The binder covers a patch of loops on a predicted Fe-Mo cluster-binding protein of the NifX family from Marinobacterium. The patch mixes nonpolar side chains with acidic and basic ones, and the binder, a 75-residue miniprotein, lays its second and third helices across it.

Target sequence: MSYRVAVASKEGVAVDEHFGHAKHFSIYSVGEAGCSLIEKREVDHYCLGGHGDRSALEKILDTIEDCDAVLVARVGDGPAEKLRKRGVEPVADYPWEEVEPALIAWFSSLVAGEGVA

Starting binder: MEEKVEKVREMLVEAVEKNATPLYKKIIAGLLEFAKDKSPKERLEYYRRGAKLVLSVIPDSKEADEVLEAILRLQ

This is the structural model for those sequences.
């Protein structure tokens, strides 16, 4: 079983971007075999065909709507609630951790059954 | 206490400056800003992560190792 996980990282090195400030996301496949980068998405380019009333937050949410989780340095309570309603788990437990080790740690904690139900 | 934690911050800044990549200066600057309003214990944890980030690209950085050792001595 693998998960599609977004990471808010400025340069792909550390989990170092706040959800509300993210201009792009790295999208990973994460599972028992480890993690691998699928693609990078640019928030502004992802929403170029968007509707004129789309807020900055809604553009960010649209960019990762197909992901199971998002790793961020910080996320506010409001945005976190909106993520959960869209089926995207907000994960702020790994600020300034290396991206791939953080993804592996997140997957390990998920498999251990902590709070999944 | 606070002076010792501030000294560790200065050591982390020095480790980044001596290893001198613009990318890592930017990453560590963001880390320091994120941590600045945290408790002394929390700030030390972020400095530890910063030193590990430096070591991930420069594994034999003596300056980054000194940051980690200084943190251990404060425990």
């Amino acid at each position: 079983m693998s998960y599609r996980v977004a990471v808010a990282s400025k340069e792909g090195v550390a989990v170092d971007e706040h959800f509300g400030h993210a201009k792009h996301f790295s999208i990973y496949s994460v599972g028992e075999a480890g993690c691998s980068l699928i693609e990078k998405r640019e928030v502004d380019h992802y929403c170029l065909g968007g509707h004129g009333d789309r807020s900055a937050l809604e553009k960010i949410l649209d960019t990762i709507e197909d992901c199971d989780a998002v790793l961020v340095a910080r996320v506010g309570d409001g945005p976190a609630e909106k993520l959960r309603k869209r089926g995207v788990e907000p994960v702020a437990d790994y600020p300034w951790e290396e991206v791939e080790p953080a993804l592996i740690a997140w997957f390990s904690s998920l498999v251990a059954g902590e709070g999944v139900a | 206490m606070e002076e010792k934690v501030e000294k560790v911050r200065e050591m982390l800044v020095e480790a980044v400056e001596k290893n001198a990549t613009p990318l890592y200066k930017k990453i560590i600057a963001g880390l320091l800003e994120f941590a600045k309003d945290k408790s002394p214990k929390e700030r030390l944890e972020y400095y530890r992560r910063g030193a590990k980030l430096v070591l991930s690209v420069i594994p034999d950085s003596k300056e980054a190792d000194e940051v980690l050792e200084a943190i251990l001595r404060l425990q």

All structures and binding effects described here are computed, and none has been measured. Each trial makes one or more swaps in the parent, the best design so far, and is judged against it.

## Trial 1: Gly30→Ile

Gly30, in the binder's second helix, only grazes the target's Trp96. With isoleucine there, the design is far less likely to bind, by the model. No reliable pose emerges, so the cause is uncertain, but a branched, nonpolar side chain may be a poor match for a site near the target's Lys10 and Asp16.

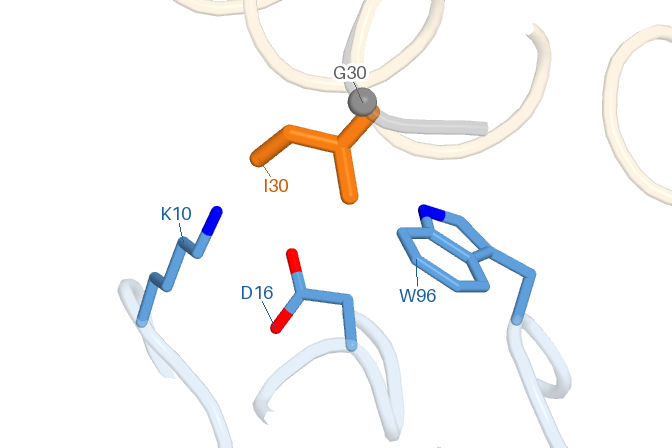
Gly30→Ile laid onto the parent's pose, with the old residue in gray, the new one in orange and the target's Lys10, Asp16 and Trp96 in blue. The close-ups each come from a single predicted structure, whose polar contacts are dashed; the text goes by what most predictions agree on, which may be fewer bonds.

## Trial 2: Phe34→Tyr

Further along the same helix, Phe34 rests against the target's Arg74, Pro95 and Trp96. The model rates the tyrosine variant less likely to bind and cannot place it with confidence. Tyrosine adds only a hydroxyl, which may crowd the site or be buried without a hydrogen-bond partner.

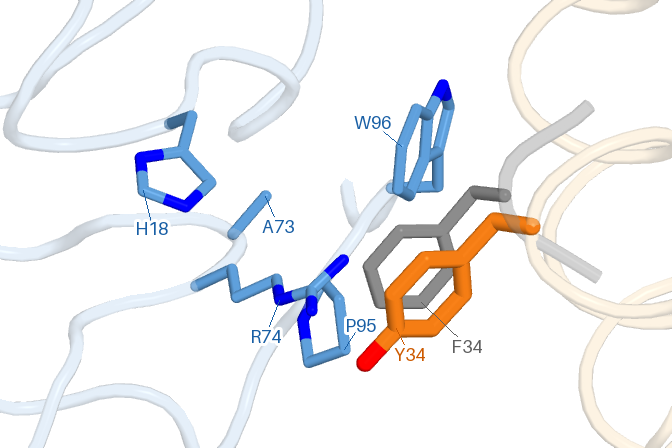
Phe34→Tyr among the target's His18, Ala73, Arg74, Pro95 and Trp96.

## Trial 3: Gly30→Asp

This swap puts a negative charge where the binder's glycine brushes Trp96 of the target. Binding becomes far less likely, by the model. The target's Lys10 is a potential partner for aspartate, but there is no trustworthy pose to show a pairing or explain the loss.

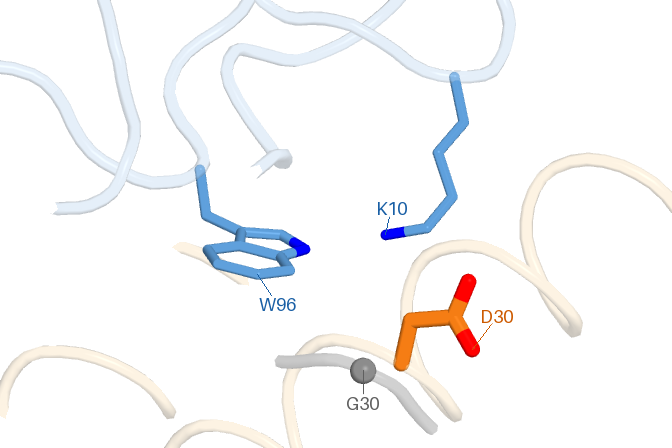
Gly30→Asp near the target's Lys10 and Trp96.

## Trial 4: Leu31→Val + Ser56→His

The binder's Leu31 lies against the target's Trp96, while Ser56, in the third helix, skims the target's Glu98. The pair of swaps leaves the design far less likely to bind in the model, with no dependable pose. Valine may be too short to reach the tryptophan, or histidine too bulky for its site; the two effects cannot be separated.

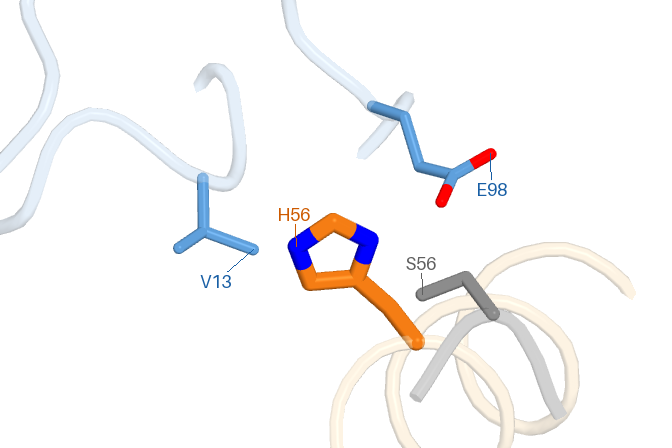
Ser56→His with the target's Val13 and Glu98.

## Trial 5: Gly30→Asp + Tyr46→Leu

In the parent, Gly30 makes glancing contact with the target's Trp96, and Tyr46, in the third helix, sits on the target's Pro95. By the model, this variant is far more likely to bind, and it becomes the parent.

Asp30 forms a salt bridge with the target's Lys10, and Leu46 keeps the contact with Pro95. Aspartate alone fared badly in trial 3, so adding Leu46 makes the difference between those variants. Perhaps the smaller side chain lets the helices settle where the salt bridge can form. Leu46 is not tested alone, so its value without Asp30 is unknown.

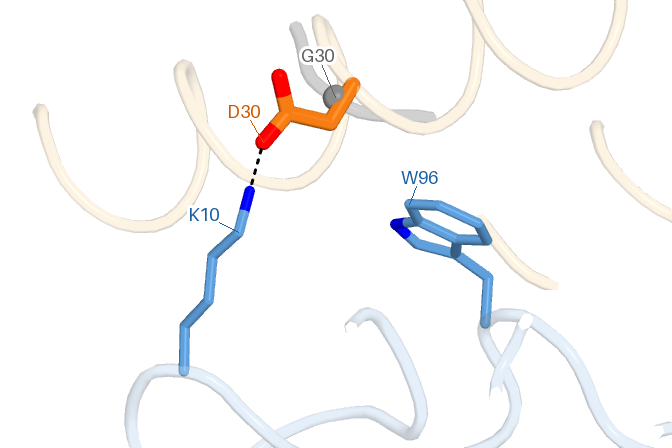
Gly30→Asp beside Lys10 and Trp96 of the target.

## Trial 6: Asp30→Thr + Leu31→Met

The parent's Asp30 pairs with the target's Lys10, and its neighbor Leu31 leans on Trp96. Changing both gives a design the model finds far less likely to bind. Met31 still meets Trp96, but Thr30 only grazes Lys10 and Trp96, and the binder's Leu53 loses its hold on the tryptophan. The missing salt bridge is the likeliest cause, although this trial alone cannot apportion the loss.

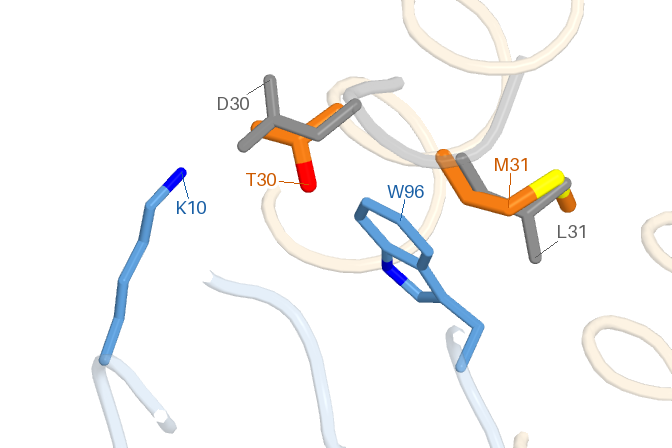
Asp30→Thr + Leu31→Met with the target's Lys10 and Trp96.

## Trial 7: Arg49→Ile

Arg49, in the binder's third helix, hydrogen-bonds to the backbone of the target's Pro95, lies along Trp96 and Glu97, and forms a salt bridge with Glu97. The isoleucine variant is predicted to be far less likely to bind. Ile49 still touches Trp96 and Glu97, but the hydrogen bond and salt bridge vanish, and the binder's Phe34 slips off Pro95. Nonpolar contact apparently cannot replace arginine's reach and charged tip.

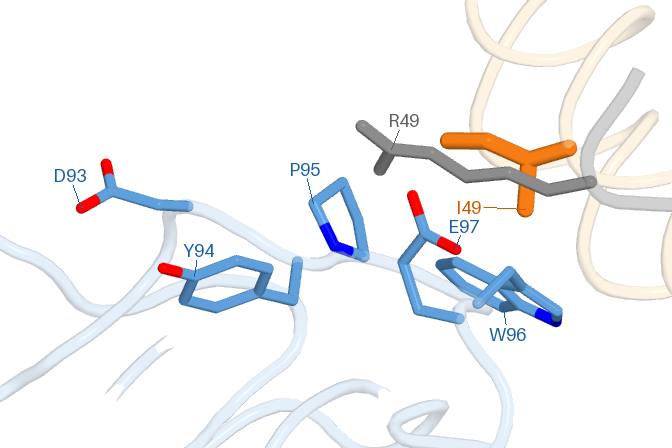
Arg49→Ile against the target's Asp93, Tyr94, Pro95, Trp96 and Glu97.

## Trial 8: Asp30→His

Here only the binder's salt-bridge partner for the target's Lys10 changes. In the model, the design is far less likely to bind. His30 settles against Trp96 and forms no salt bridge. With no second swap involved, this suggests that the charge pair is worth more than added contact with the tryptophan.

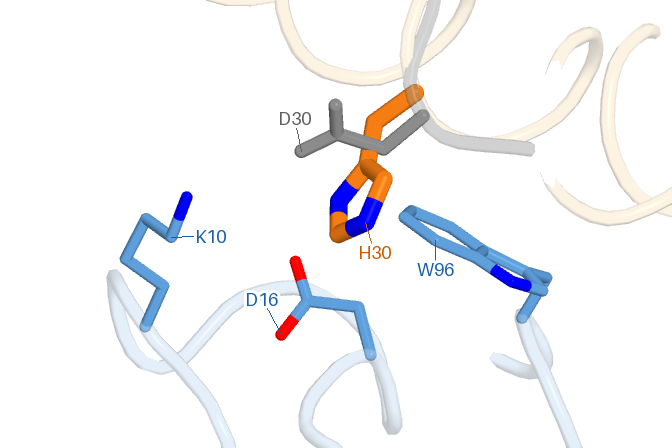
Asp30→His near the target's Lys10, Asp16 and Trp96.

## Trial 9: Asp30→Leu + Ser56→Ala

These swaps replace the aspartate paired with the target's Lys10 and the serine that brushes its Glu98. The result is far less likely to bind, by the model, and its pose is uncertain. Leucine has about the shape of aspartate but no charge, so a loss fits trial 8, though Ala56 may also contribute.

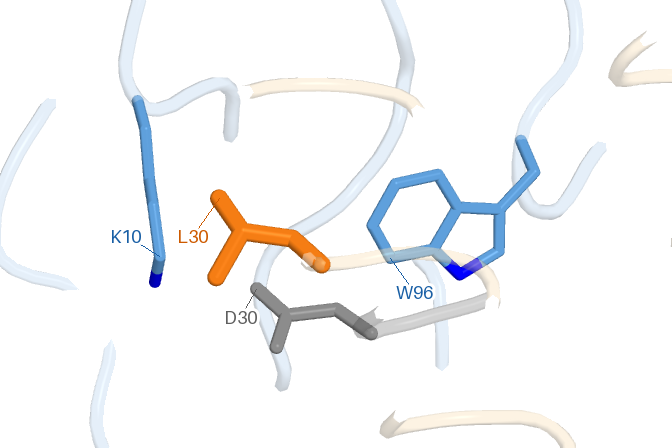
Asp30→Leu with the target's Lys10 and Trp96.

## Trial 10: Tyr24→Phe + Phe34→Ala

The binder's Tyr24 covers the target's Val13, and Phe34 occupies the site by Arg74 and Trp96. With both replaced, the predicted chance of binding falls sharply, and no convincing pose remains. Alanine removes a whole ring and plausibly leaves a gap, but the loss of Tyr24's hydroxyl could matter too.

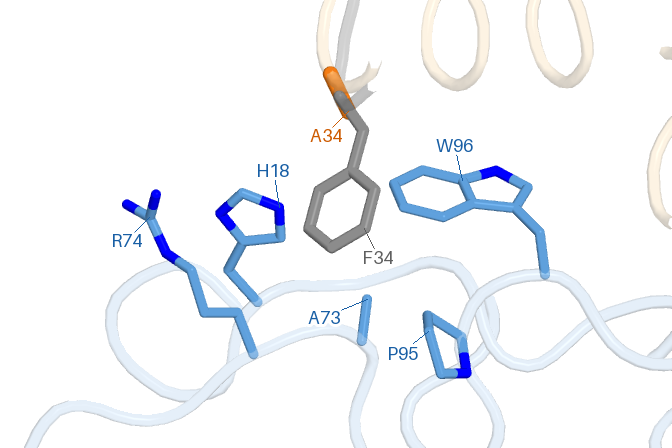
Phe34→Ala among the target's His18, Ala73, Arg74, Pro95 and Trp96.

## Trial 11: Ile27→Ala

Ile27, in the second helix, presses on the target's Val13 and shares a backbone hydrogen bond with its Trp96. Alanine makes the design far less likely to bind, according to the model, which settles on no firm pose. A backbone bond needs no particular side chain, so the probable cause is lost nonpolar bulk that held the helix in place.

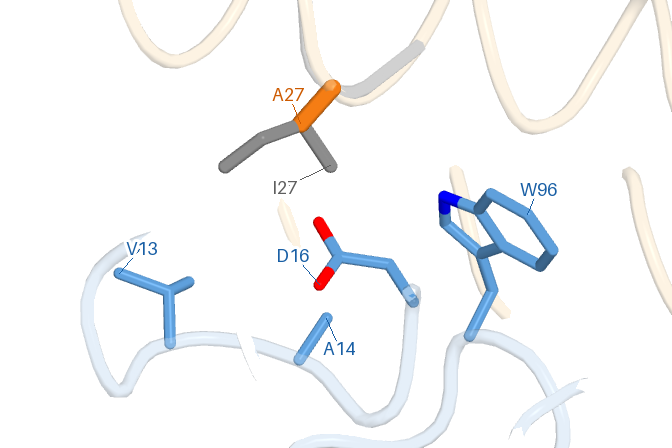
Ile27→Ala laid onto the parent's pose, with the target's Val13, Ala14, Asp16 and Trp96.

## Trial 12: Tyr24→Phe + Ser56→Gln

The parent's Tyr24 rests on the target's Val13, and Ser56 lightly touches Glu98. This variant is far less likely to bind, by the model. Phe24 keeps no stable contact with the target, while Gln56 merely grazes Glu98, as serine did. The lost Val13 contact points toward position 24, but neither swap is tested alone.

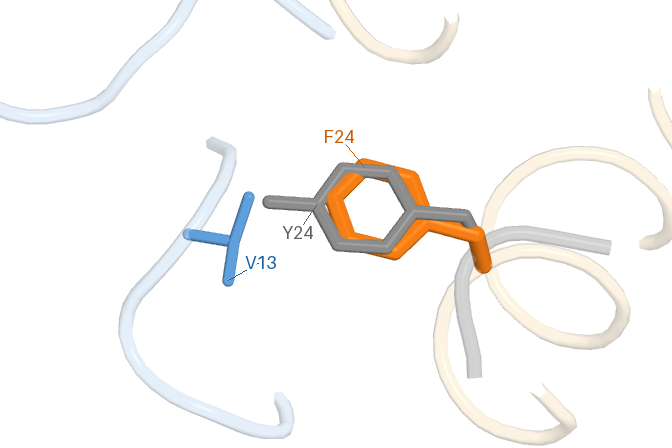
Tyr24→Phe and the target's Val13.

## Trial 13: Asp37→Asn

Asp37, in the loop between the binder's second and third helices, makes faint contact with the target's Arg74. The model judges the asparagine variant less likely to bind. Asn37 has no lasting contact with the target. Since the two side chains are similar in size, even a loose attraction between opposite charges seems to help here.

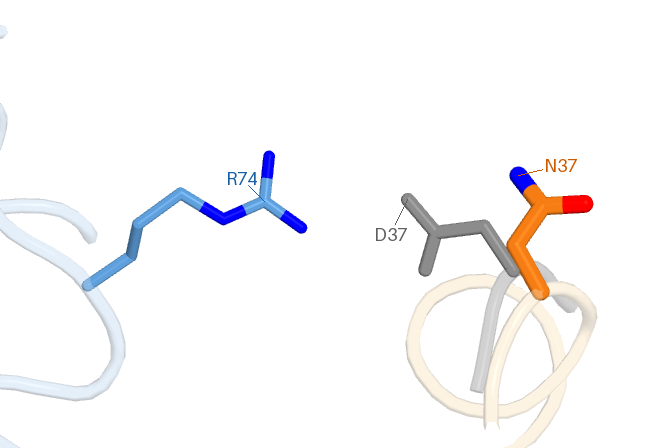
Asp37→Asn near the target's Arg74.

## Trial 14: Leu31→Met

The binder's Leu31, which lies against the target's Trp96, is now swapped on its own. The design is more likely to bind, by the model, and becomes the parent. Met31 keeps the contact, and the binder's Leu46 now reaches Trp96 as well. Flexible, unbranched methionine may let the side chains close more snugly around the ring. This result also points to Thr30 as the source of the loss in trial 6.

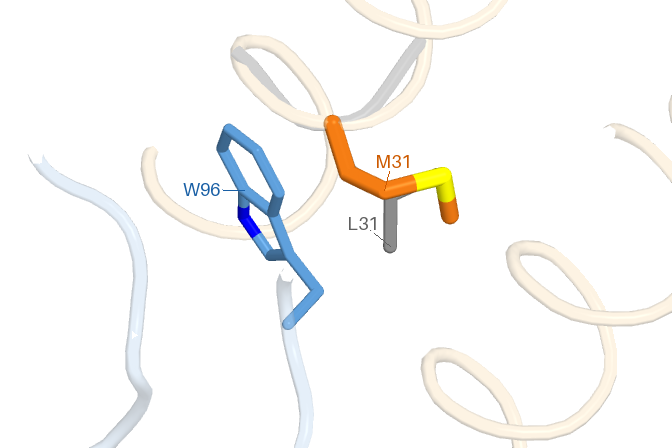
Leu31→Met against the target's Trp96.

## Trial 15: Met31→Ala + Leu53→Glu

Met31 sits on the target's Trp96, and Leu53, in the third helix, touches its Ala14. Together, the swaps make binding far less likely in the model and leave the pose unresolved. Alanine probably uncovers the tryptophan, while glutamate brings a negative charge to a nonpolar contact near the target's Glu97 and Glu98. Either could account for the loss.

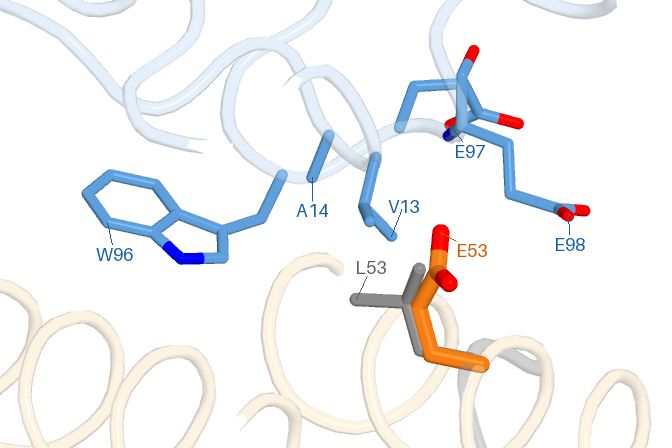
Leu53→Glu laid onto the parent's pose, with the target's Val13, Ala14, Trp96, Glu97 and Glu98.

## Trial 16: Ile27→Phe

This swap enlarges the binder residue that contacts the target's Val13 and hydrogen-bonds through the backbone to Trp96. By the model, the variant is far less likely to bind, and it cannot be positioned reliably. Since alanine also fared badly, the site seems to need a close fit, which a rigid ring may overfill.

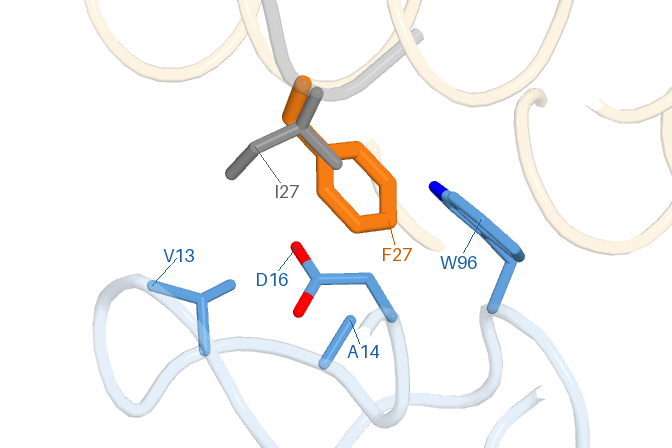
Ile27→Phe laid onto the parent's pose, with the target's Val13, Ala14, Asp16 and Trp96.

## What the target wants

The best design comes from trial 14 and carries Gly30→Asp + Leu31→Met + Tyr46→Leu. It is far more likely to bind than the starting design, by the model, and its predicted interface is confident.

Final binder: MEEKVEKVREMLVEAVEKNATPLYKKIIADMLEFAKDKSPKERLELYRRGAKLVLSVIPDSKEADEVLEAILRLQ

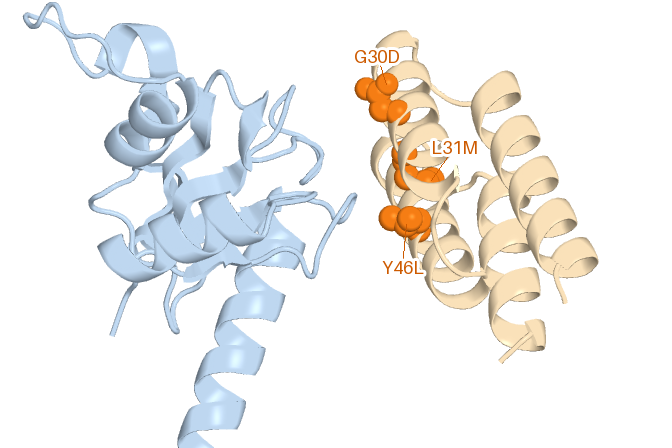
The final complex, with the target in pale blue, the binder in pale orange and the side chains that differ from the start as orange spheres.

The predictions favor close nonpolar packing around the target's Pro95 and Trp96, supplied by the binder's Met31, Phe34 and Leu46. Position 31 does best with methionine, position 34 with an unmodified phenyl ring, and position 46 with leucine, at least alongside Asp30. Against the target's Val13, position 27 calls for a medium-sized aliphatic side chain such as isoleucine. The binder's Leu23, Tyr24 and Leu53 extend the cover to Glu11, Val13 and Ala14, though their individual worth is untested.

Around this core, the predictions favor opposite charges: binder Asp30 for the target's Lys10, Asp37 near its Arg74, and Arg49 for its Glu97. In the final design, Arg49 also hydrogen-bonds to the backbone of the target's Asp93 and Pro95.

The model disfavors neutralizing those charges, adding a hydroxyl at position 34, or replacing Ile27 with a much smaller or larger residue. Like charges remain close between binder Lys26 and target Lys10, binder Lys38 and target Arg74, and binder Glu45 and target Glu97; whether relieving them would improve predicted binding is an open question.